The target is the small ribosomal subunit protein eS24 from Candidatus Methanollivieraceae, a protein that belongs to the small subunit of the ribosome. The sequence shown may be one domain of it, and both chains are numbered sequentially from their first residue.

Target sequence: MNIEILEKRKNGLLGREEIRFRVEHDGATPKREEVVKKLVSILGAEEKLLILDSLKTGHGKREAMGYAKIYDDEETLKDVERIKEEGKDDVNK

The binder is a minibinder, a small helical protein of 84 residues.

Starting design: HSYTFKDMRDDAIILVKYIKRVLKRNSIKEYKRSLKHVKAAGKELMRLIRENPEEAKDPELAKAVADAEKAKAKLAAELLKKLQ

The predicted pose of the binder on its target:
């Protein structure tokens, strides 16, 4: 399994880095846990600060497209992620 | 993918909600921690507005920016009261 970082953008308003990446694989779709471990290794990040937001696999292709967020600290991660989840509930009320 | 003014507006709204959650905690420790982040976020927001003057004319973005500045000021003022 190989990961290629496509884009890293700092989001100074929410205190996080936003990362778009590609995963190349030969077999079954990579498990999210395996992708997270590889990402933190490549980026030199802490696993507790990383959120794997999406990982989308193309049928018949040996690659997946991913989006991850790395927060500056754990408390900011908890608050911002909770607000996003609450916003979805408000819209669907 | 580029960062749009819609993204700026949405993030500013999230920032306002974040500050309001911190205020409800009524905690000096949380206020100090969060004020550091909020000051940095405010600086970045003003930089983005300065660099995107046409987008800064959008009424919804302008409202979100004003709300964020007001919430930041309230957080700072409430911290000051707790330290007296």
């Amino acid at each position: 399994m190989n990961i290629e970082i496509l884009e890293k953008r700092k989001n100074g308003l929410l205190g996080r880095e936003e990362i778009r990446f590609r995963v190349e694989h030969d077999g079954a779709t990579p498990k999210r846990e395996e992708v997270v471990k590889k990402l933190v290794s490549i980026l030199g990040a802490e696993e507790k600060l990383l959120i794997l937001d999406s990982l989308k696999t193309g049928h018949g292709k040996r690659e997946a497209m991913g989006y991850a967020k790395i927060y500056d600290d754990e408390e900011t991660l908890k608050d911002v992620e909770r607000i996003k989840e609450e916003g979805k509930d408000d819209v669907n009320k | 993918h580029s960062y749009t003014f819609k993204d700026m507006r949405d993030d500013a709204i999230i920032l306002v909600k974040y500050i309001k959650r911190v205020l409800k905690r009524n905690s000096i420790k949380e206020y100090k921690r969060s004020l550091k982040h909020v000051k940095a976020a405010g600086k970045e927001l003003m930089r983005l507005i300065r660099e995107n003057p046409e987008e800064a004319k959008d009424p919804e973005l302008a409202k979100a920016v004003a709300d964020a500045e007001k919430a930041k000021a309230k957080l700072a003022a409430e911290l000051l009261k707790k330290l007296q």

In the starting model, the binder lays its N-terminal loop and first two helices against the target. In the loop, Tyr3 rests on the target's Arg9. Along helix 1, Asp11 hydrogen-bonds to target Asn11, Ile14 sits among target Leu14, Ile83 and Lys84, and Lys17 lies against target Ile83. Further along, Tyr18 touches target Asp79, Arg21 pairs with target Glu86 while lying close to the like-charged Arg82, and Arg25 forms a salt bridge with target Asp79. Helix 2 brings Glu30 near target Glu75, another negative charge, and pairs Arg33 with target Asp73. His37 hydrogen-bonds to the backbone of target Leu13, which also meets Ala41, Glu44 and Leu45.

Every structure and every binding outcome here is computed, not measured, so experiments may tell a different story. Each round tests one or more mutations against the parent sequence, meaning the best design so far.

The first round changes lysine 17 to alanine. Once this variant is adopted, the binder is predicted to bind the target about as before, so the parent sequence stays as it is. Lys17 sits in helix 1 against target Ile83, and Ala17 still touches that same residue. The lysine's charge has no partner on the target here, which may be why losing it costs so little.

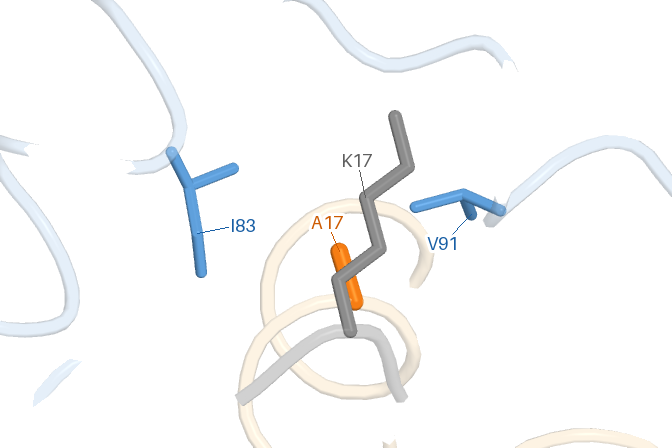
Lysine 17 to alanine in helix 1, shown with target Ile83 and Val91; the old side chain is gray, the new one orange and the target's residues blue. In every panel, a dashed line is a polar contact in that particular model; only those that persist from model to model count as bonds in the text.

The next round takes the same position from lysine 17 to serine. Annotation for the binder: this mutation is predicted to make it bind the target worse, and the parent sequence is kept. Ser17 still lies against target Ile83, just as lysine and alanine do, so the contacts alone do not separate the three. One plausible reading is that a small polar group suits greasy Ile83 less well than alanine's plain methyl.

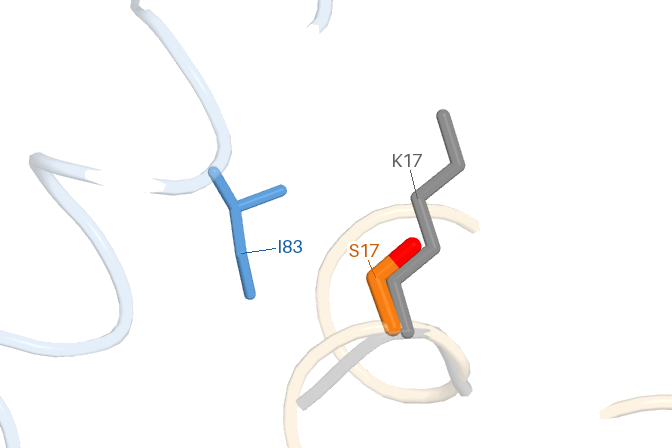
Lysine 17 to serine, shown beside target Ile83.

Now arginine 25 is mutated to asparagine. The variant's affinity probably sinks far below that of the parent sequence, which therefore stands. Arg25, in helix 1, holds a salt bridge with target Asp79. The model cannot place Asn25 with any confidence, so its new contacts are unknown. Asparagine carries no charge, however, and cannot replace that salt bridge, which is the likely source of the loss.

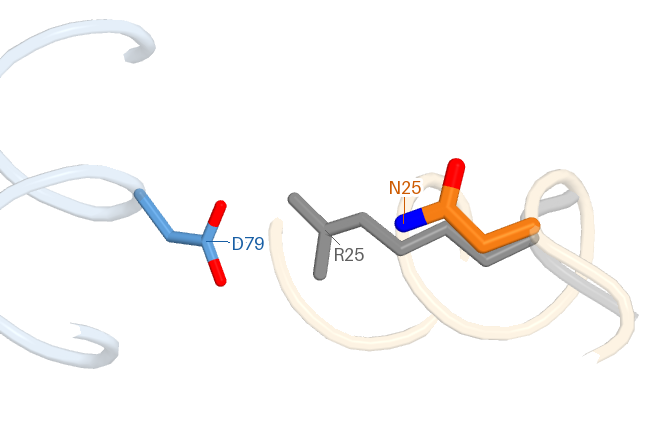
Arginine 25 to asparagine, with the variant laid onto the earlier design's pose near target Asp79.

This round combines two mutations, serine 2 to proline and lysine 17 to alanine. Should both be adopted, the target is predicted to be held more tightly, and the pair becomes part of the parent sequence. Residue 2, in the N-terminal loop, only grazes target Arg9 both before and after, and Ala17 keeps the contact with target Ile83. The listed contacts therefore do not explain the gain. Since alanine 17 alone is predicted to be neutral, proline 2 may contribute, but it is never tested by itself.

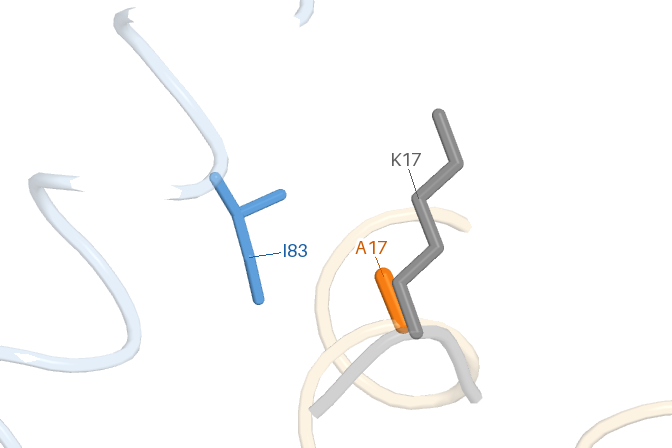
Lysine 17 to alanine, one of this round's two mutations, shown with target Ile83.

Next, glutamate 30 becomes serine. What this variant does to predicted binding, relative to the parent sequence, is improve it, and serine 30 is carried forward. Glu30 begins helix 2 and makes no steady contact in the parent model, though the starting design places it near target Glu75. Ser30 hydrogen-bonds to Glu75, and the binder's Arg25 gains a salt bridge to the same residue, while Arg33 loses its salt bridge with target Asp73. Removing a negative charge from beside another one probably helps.

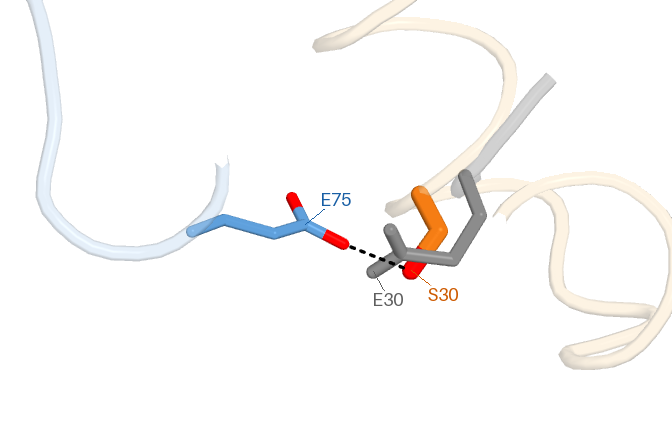
Glutamate 30 to serine at helix 2, shown with target Glu75.

Arginine 21 to isoleucine follows. The complex formed by the target and this variant is likely much looser than with the parent sequence, which is retained. In helix 1, Arg21 forms salt bridges with target Asp79 and Glu86 and lies against Ile83 and the like-charged Arg82. Ile21 still touches Asp79 and Ile83, but an uncharged side chain cannot form either salt bridge. That loss seems to outweigh any relief from the nearby positive charge.

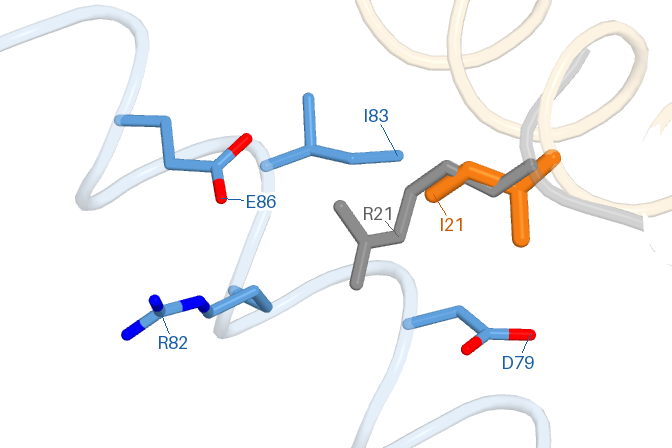
Arginine 21 to isoleucine, shown among target Asp79, Arg82, Ile83 and Glu86.

Two mutations arrive together here: histidine 1 to tryptophan and aspartate 11 to leucine. Once this double variant is adopted, the binder is predicted to bind the target far more loosely, so neither change is kept. His1 hydrogen-bonds through its backbone to target Glu7 and Arg9, and also bonds to and rests on target Arg20. Asp11 hydrogen-bonds to target Asn11 and touches Leu13 and Leu14. Neither replacement is placed confidently. Leucine's side chain cannot hydrogen-bond to Asn11, which may be part of the problem, but the pair cannot be split into separate effects.

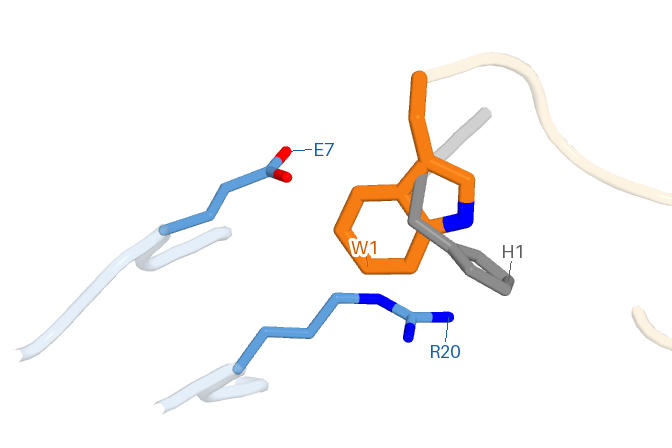
Histidine 1 to tryptophan, one of two mutations in this round, shown near target Glu7 and Arg20.

The next mutation is histidine 37 to asparagine. Annotation for the binder: the change is predicted to make it bind the target much worse, and the parent sequence is unchanged. His37, in helix 2, hydrogen-bonds to the backbone of target Leu13 and lies against Leu14 and Gly15. Asn37 instead hydrogen-bonds to target Thr76 and gives up all of those contacts. Asparagine is polar too, but it is smaller and lacks the ring, so it probably cannot fill the same role.

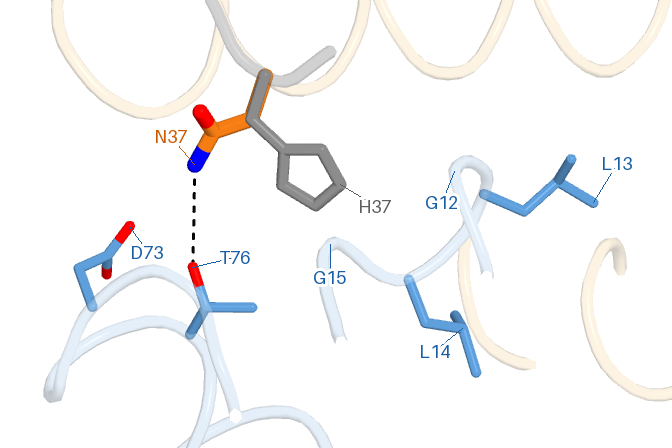
Histidine 37 to asparagine, shown with target Gly12, Leu13, Leu14, Gly15, Asp73 and Thr76.

In the loop, tyrosine 3 is changed to glutamine. This variant's affinity probably sinks far below that of the parent sequence, and tyrosine is kept. Tyr3 rests its side chain on target Arg9. Gln3 has no reliable position in the model, so what it touches is unclear. An aromatic ring offers a broad face to an arginine, and glutamine has none, which is a reasonable inference for the loss.

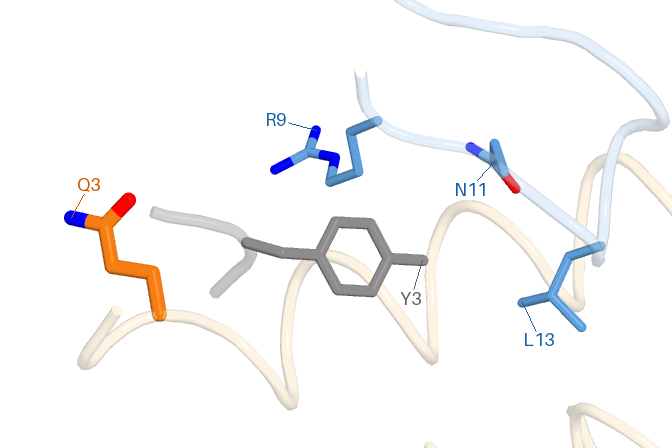
Tyrosine 3 to glutamine, with the variant laid onto the earlier design's pose near target Arg9, Asn11 and Leu13.

Position 25 returns, this time as arginine 25 to glutamate. Should this mutation be adopted, the target is predicted to be held much more weakly, so arginine remains. In the current parent sequence, Arg25 bridges two acidic target residues, Glu75 and Asp79. Glu25 is not confidently placed, but its charge is the wrong sign for this neighborhood. Like charges repel, and that probably adds to the loss of both salt bridges.

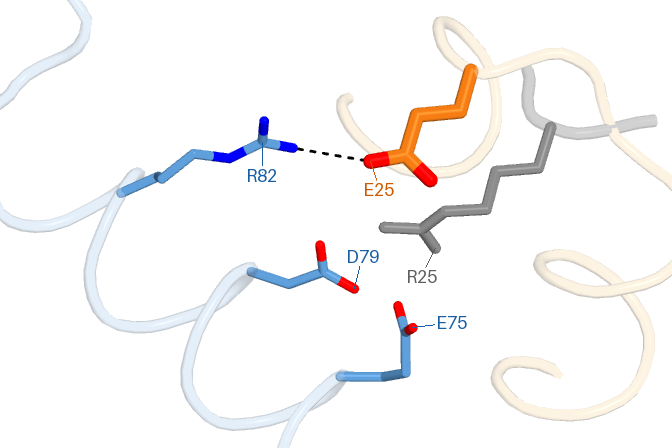
Arginine 25 to glutamate, shown with target Glu75, Asp79 and Arg82.

This round pairs arginine 25 to glutamate with leucine 45 to isoleucine. What the double variant does to predicted binding, relative to the parent sequence, is reduce it greatly, and neither mutation is carried on. Arg25 again gives up its salt bridges with target Glu75 and Asp79. Leu45, in helix 2, normally lies against target Leu13. Neither new side chain has a trustworthy position. Glutamate 25 alone is already predicted to be very harmful, so this result says little about isoleucine 45.

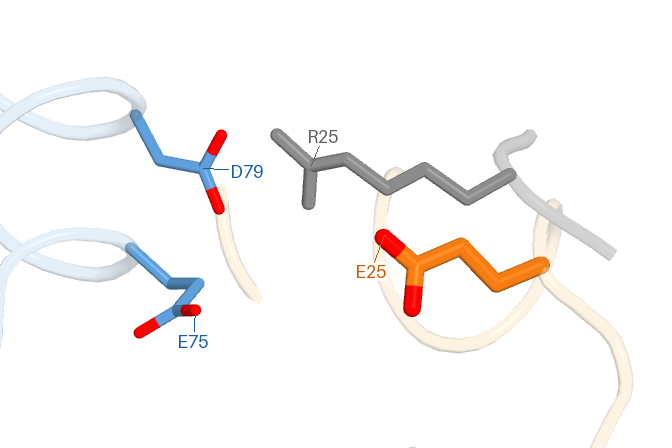
Arginine 25 to glutamate, one of this round's two mutations, shown with target Glu75 and Asp79.

At the first residue, histidine 1 is replaced by asparagine. The complex formed by the target and this variant is likely looser than with the parent sequence, which stays in place. His1 makes backbone hydrogen bonds to target Glu7 and Arg9, while its side chain engages Arg20. Asn1 only skims Glu7 and Arg20. Asparagine is smaller and has no ring to lay against Arg20, which may be why the end of the loop loses its hold.

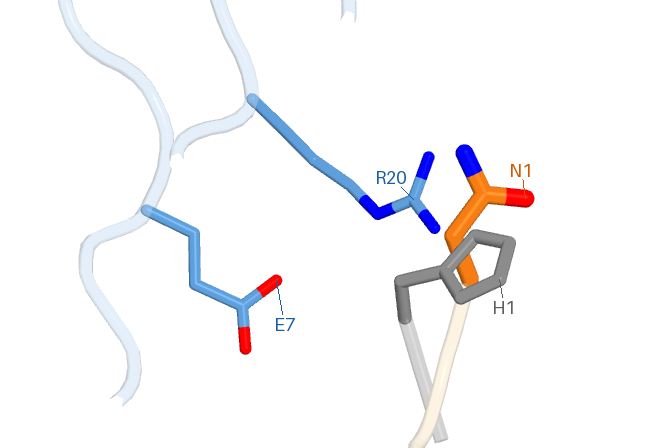
Histidine 1 to asparagine, shown with target Glu7 and Arg20.

Isoleucine 14 to glutamine is the next mutation. Once it is adopted, the binder is predicted to bind the target far more loosely, and isoleucine is retained. Ile14 sits in helix 1 against target Leu14, Ile83 and Lys84, a largely greasy setting. Gln14 cannot be placed confidently. A polar side chain gains little beside leucine and isoleucine, so the mismatch in polarity is the likely reason.

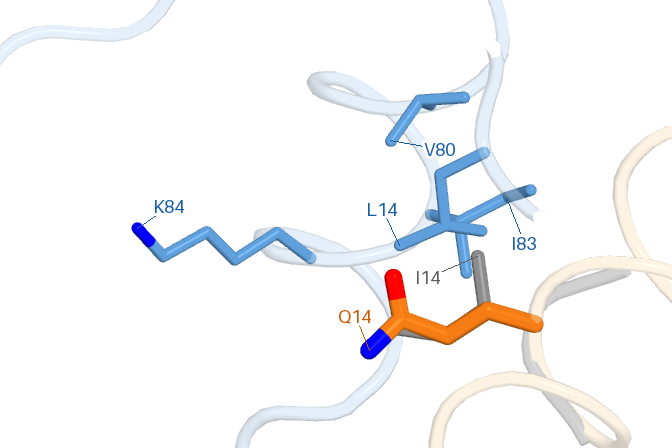
Isoleucine 14 to glutamine, shown with target Leu14, Val80, Ile83 and Lys84.

Now tyrosine 18 becomes arginine. Annotation for the binder: this mutation is predicted to make it bind the target much worse, and the parent sequence does not change. Tyr18 lies against target Asp79. Arg18 appears to do more: it forms a salt bridge with Asp79, hydrogen-bonds to target Thr76 and touches both. Elsewhere, though, Arg21 loses its own salt bridge with Asp79, and His37 loses its bond to the backbone of Leu13. The new arginine probably competes with Arg21 for one acidic partner, a reminder that a gained contact is not always a net gain.

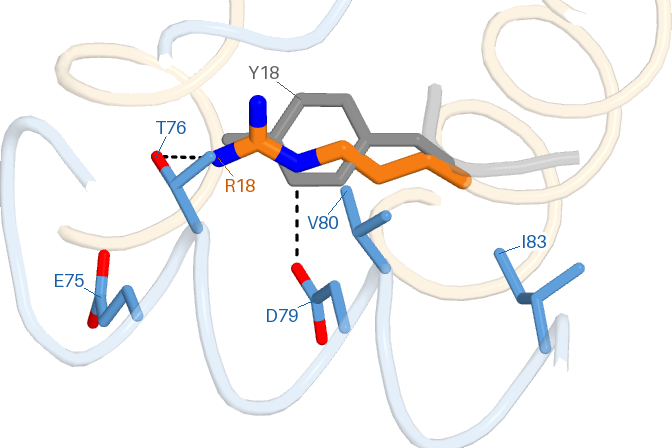
Tyrosine 18 to arginine, shown with target Glu75, Thr76, Asp79, Val80 and Ile83.

In helix 2, alanine 41 is mutated to glycine. This variant's affinity probably rises above that of the parent sequence, and glycine 41 is carried forward. Ala41 rests on target Leu13, whereas Gly41 only grazes Gly12 and Leu13. Other contacts shift too. Leu15 now reaches target Leu13, and Tyr18 hydrogen-bonds to Thr76 and meets Val80. In exchange, His1 loses its backbone bond to Arg9, Asp11 its contact with Leu13, and His37 its bond to the backbone of Leu13. Removing the methyl group may let the two surfaces settle differently, though the contacts do not prove it.

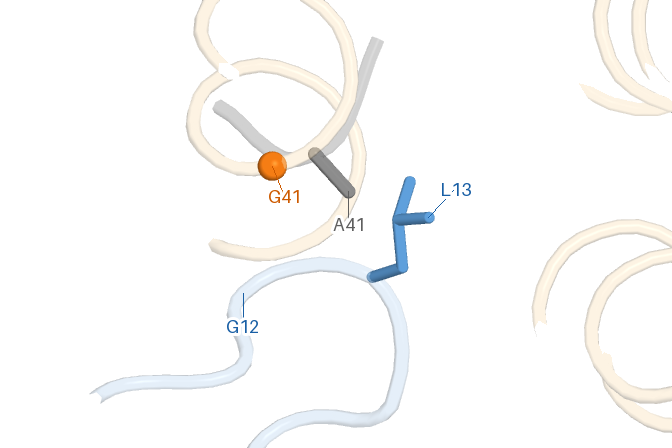
Alanine 41 to glycine, with the old binder laid onto the new pose near target Gly12 and Leu13.

Two mutations come together next: tyrosine 18 to histidine and valine 65 to alanine. Should both be adopted, the target is predicted to be held much more weakly, so the parent sequence is kept. Tyr18 now hydrogen-bonds to target Thr76 and touches Thr76, Asp79 and Val80. His18 keeps only Asp79, as a hydrogen bond and a contact. His37 also loses its bond to the backbone of Gly12 and its contact with Gly15. Residue 65, in helix 4, makes no steady target contact either way. The smaller ring at position 18 may be to blame, but the two changes are not tested apart.

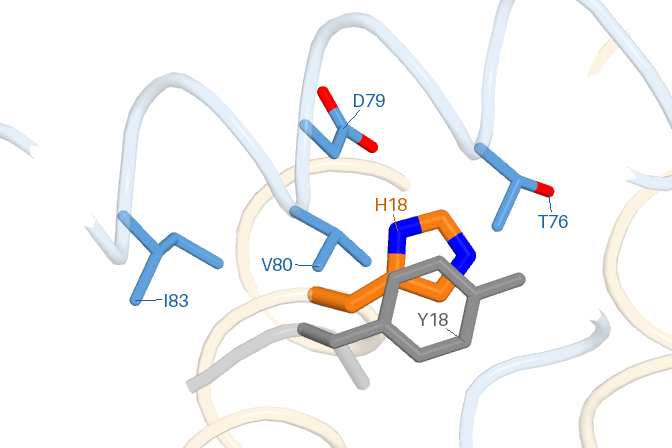
Tyrosine 18 to histidine, one of this round's two mutations, shown with target Thr76, Asp79, Val80 and Ile83.

This round joins histidine 1 to glutamine with tyrosine 18 to methionine. What the double variant does to predicted binding, relative to the parent sequence, is reduce it greatly, and both changes are dropped. Gln1 keeps the backbone hydrogen bond to target Glu7 but no longer lies against Arg20. Met18 touches only Asp79, losing Thr76 and Val80. His37 also loses its bonds to the backbone of Gly12 and Gly15, and Leu45 its contact with Leu13. Methionine cannot supply tyrosine's hydrogen bond, a likely part of the loss, but the shares of the two mutations stay unknown.

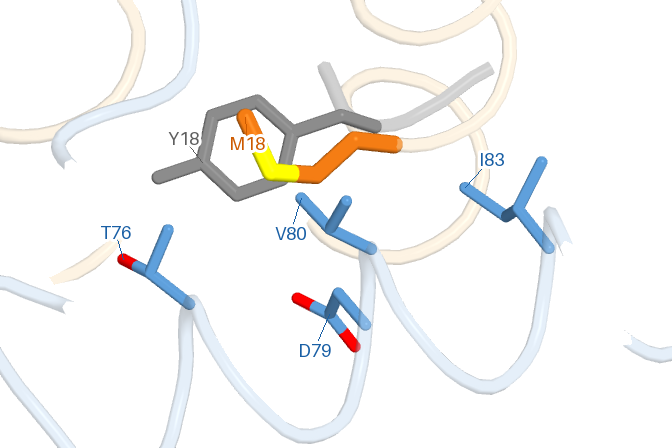
Tyrosine 18 to methionine, one of this round's two mutations, shown with target Thr76, Asp79, Val80 and Ile83.

Histidine 37 to asparagine is tried again, now in the updated parent sequence. The complex formed by the target and this variant is likely much looser than with the parent sequence, which stands. His37 here hydrogen-bonds to the backbone of target Gly12 and Gly15 and rests on Gly15. Asn37 once more turns to Thr76 instead. Leu15 loses its contact with Leu13, and Tyr18 loses its hold on Thr76. As in the earlier background, asparagine seems too small to stand in for the histidine ring.

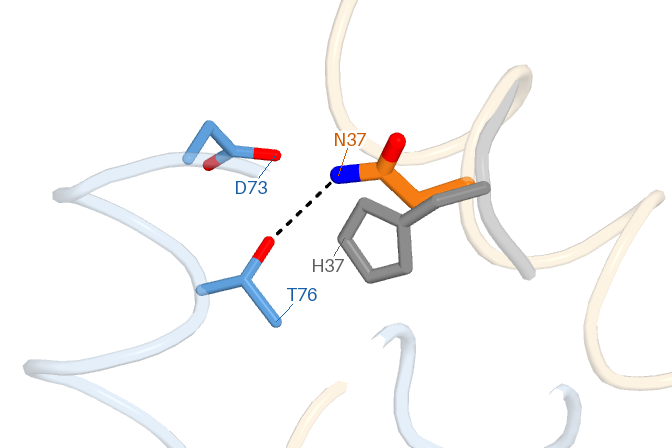
Histidine 37 to asparagine, with the old binder laid onto the new pose near target Asp73 and Thr76.

The best design overall is the parent sequence from the alanine 41 to glycine round. It carries four mutations relative to the start: serine 2 to proline, lysine 17 to alanine, glutamate 30 to serine and alanine 41 to glycine. Its predicted binding is far better than that of the starting design.

Final design: HPYTFKDMRDDAIILVAYIKRVLKRNSIKSYKRSLKHVKAGGKELMRLIRENPEEAKDPELAKAVADAEKAKAKLAAELLKKLQ

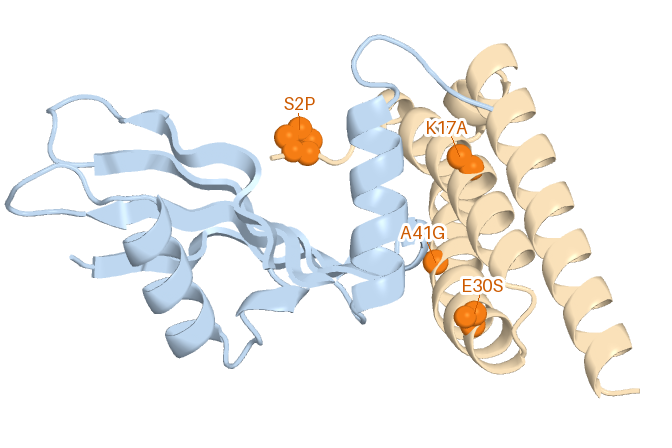
The whole final complex, with the target in pale blue, the binder in pale orange and the side chains that differ from the start as orange spheres.

What does this target want from a binder? The predictions favor positive charge facing its acidic patch. Arginine at positions 21 and 25 answers target Asp79, and Arg25 also reaches Glu75. Neutral replacements at either position, or a negative one at 25, are predicted to be very costly. Near Glu75, the predictions favor an uncharged serine at position 30 over glutamate.

The second need is a good fit around the target's Gly12 to Gly15 stretch and Ile83. Position 14 favors a greasy side chain over a polar one. Position 17 accepts alanine as readily as lysine, but serine looks worse. Histidine at 37 is favored over asparagine in both backgrounds tested, and glycine at 41 over alanine, even though it touches less.

Aromatic rings also matter. Tyrosine is favored over glutamine at position 3, beside target Arg9. At position 18 it is favored over arginine, with histidine and methionine also doing poorly, though only in paired tests. Histidine at position 1 is favored over asparagine, while tryptophan and glutamine there are likewise seen only in pairs.

Some questions stay open. Proline 2, leucine 11, isoleucine 45 and alanine 65 are never isolated, so their own effects are unknown. The broader caution is to avoid reversing charge near Glu75 and Asp79, placing polar groups against the greasy patch, or adding a contact that takes a partner from a residue already using it.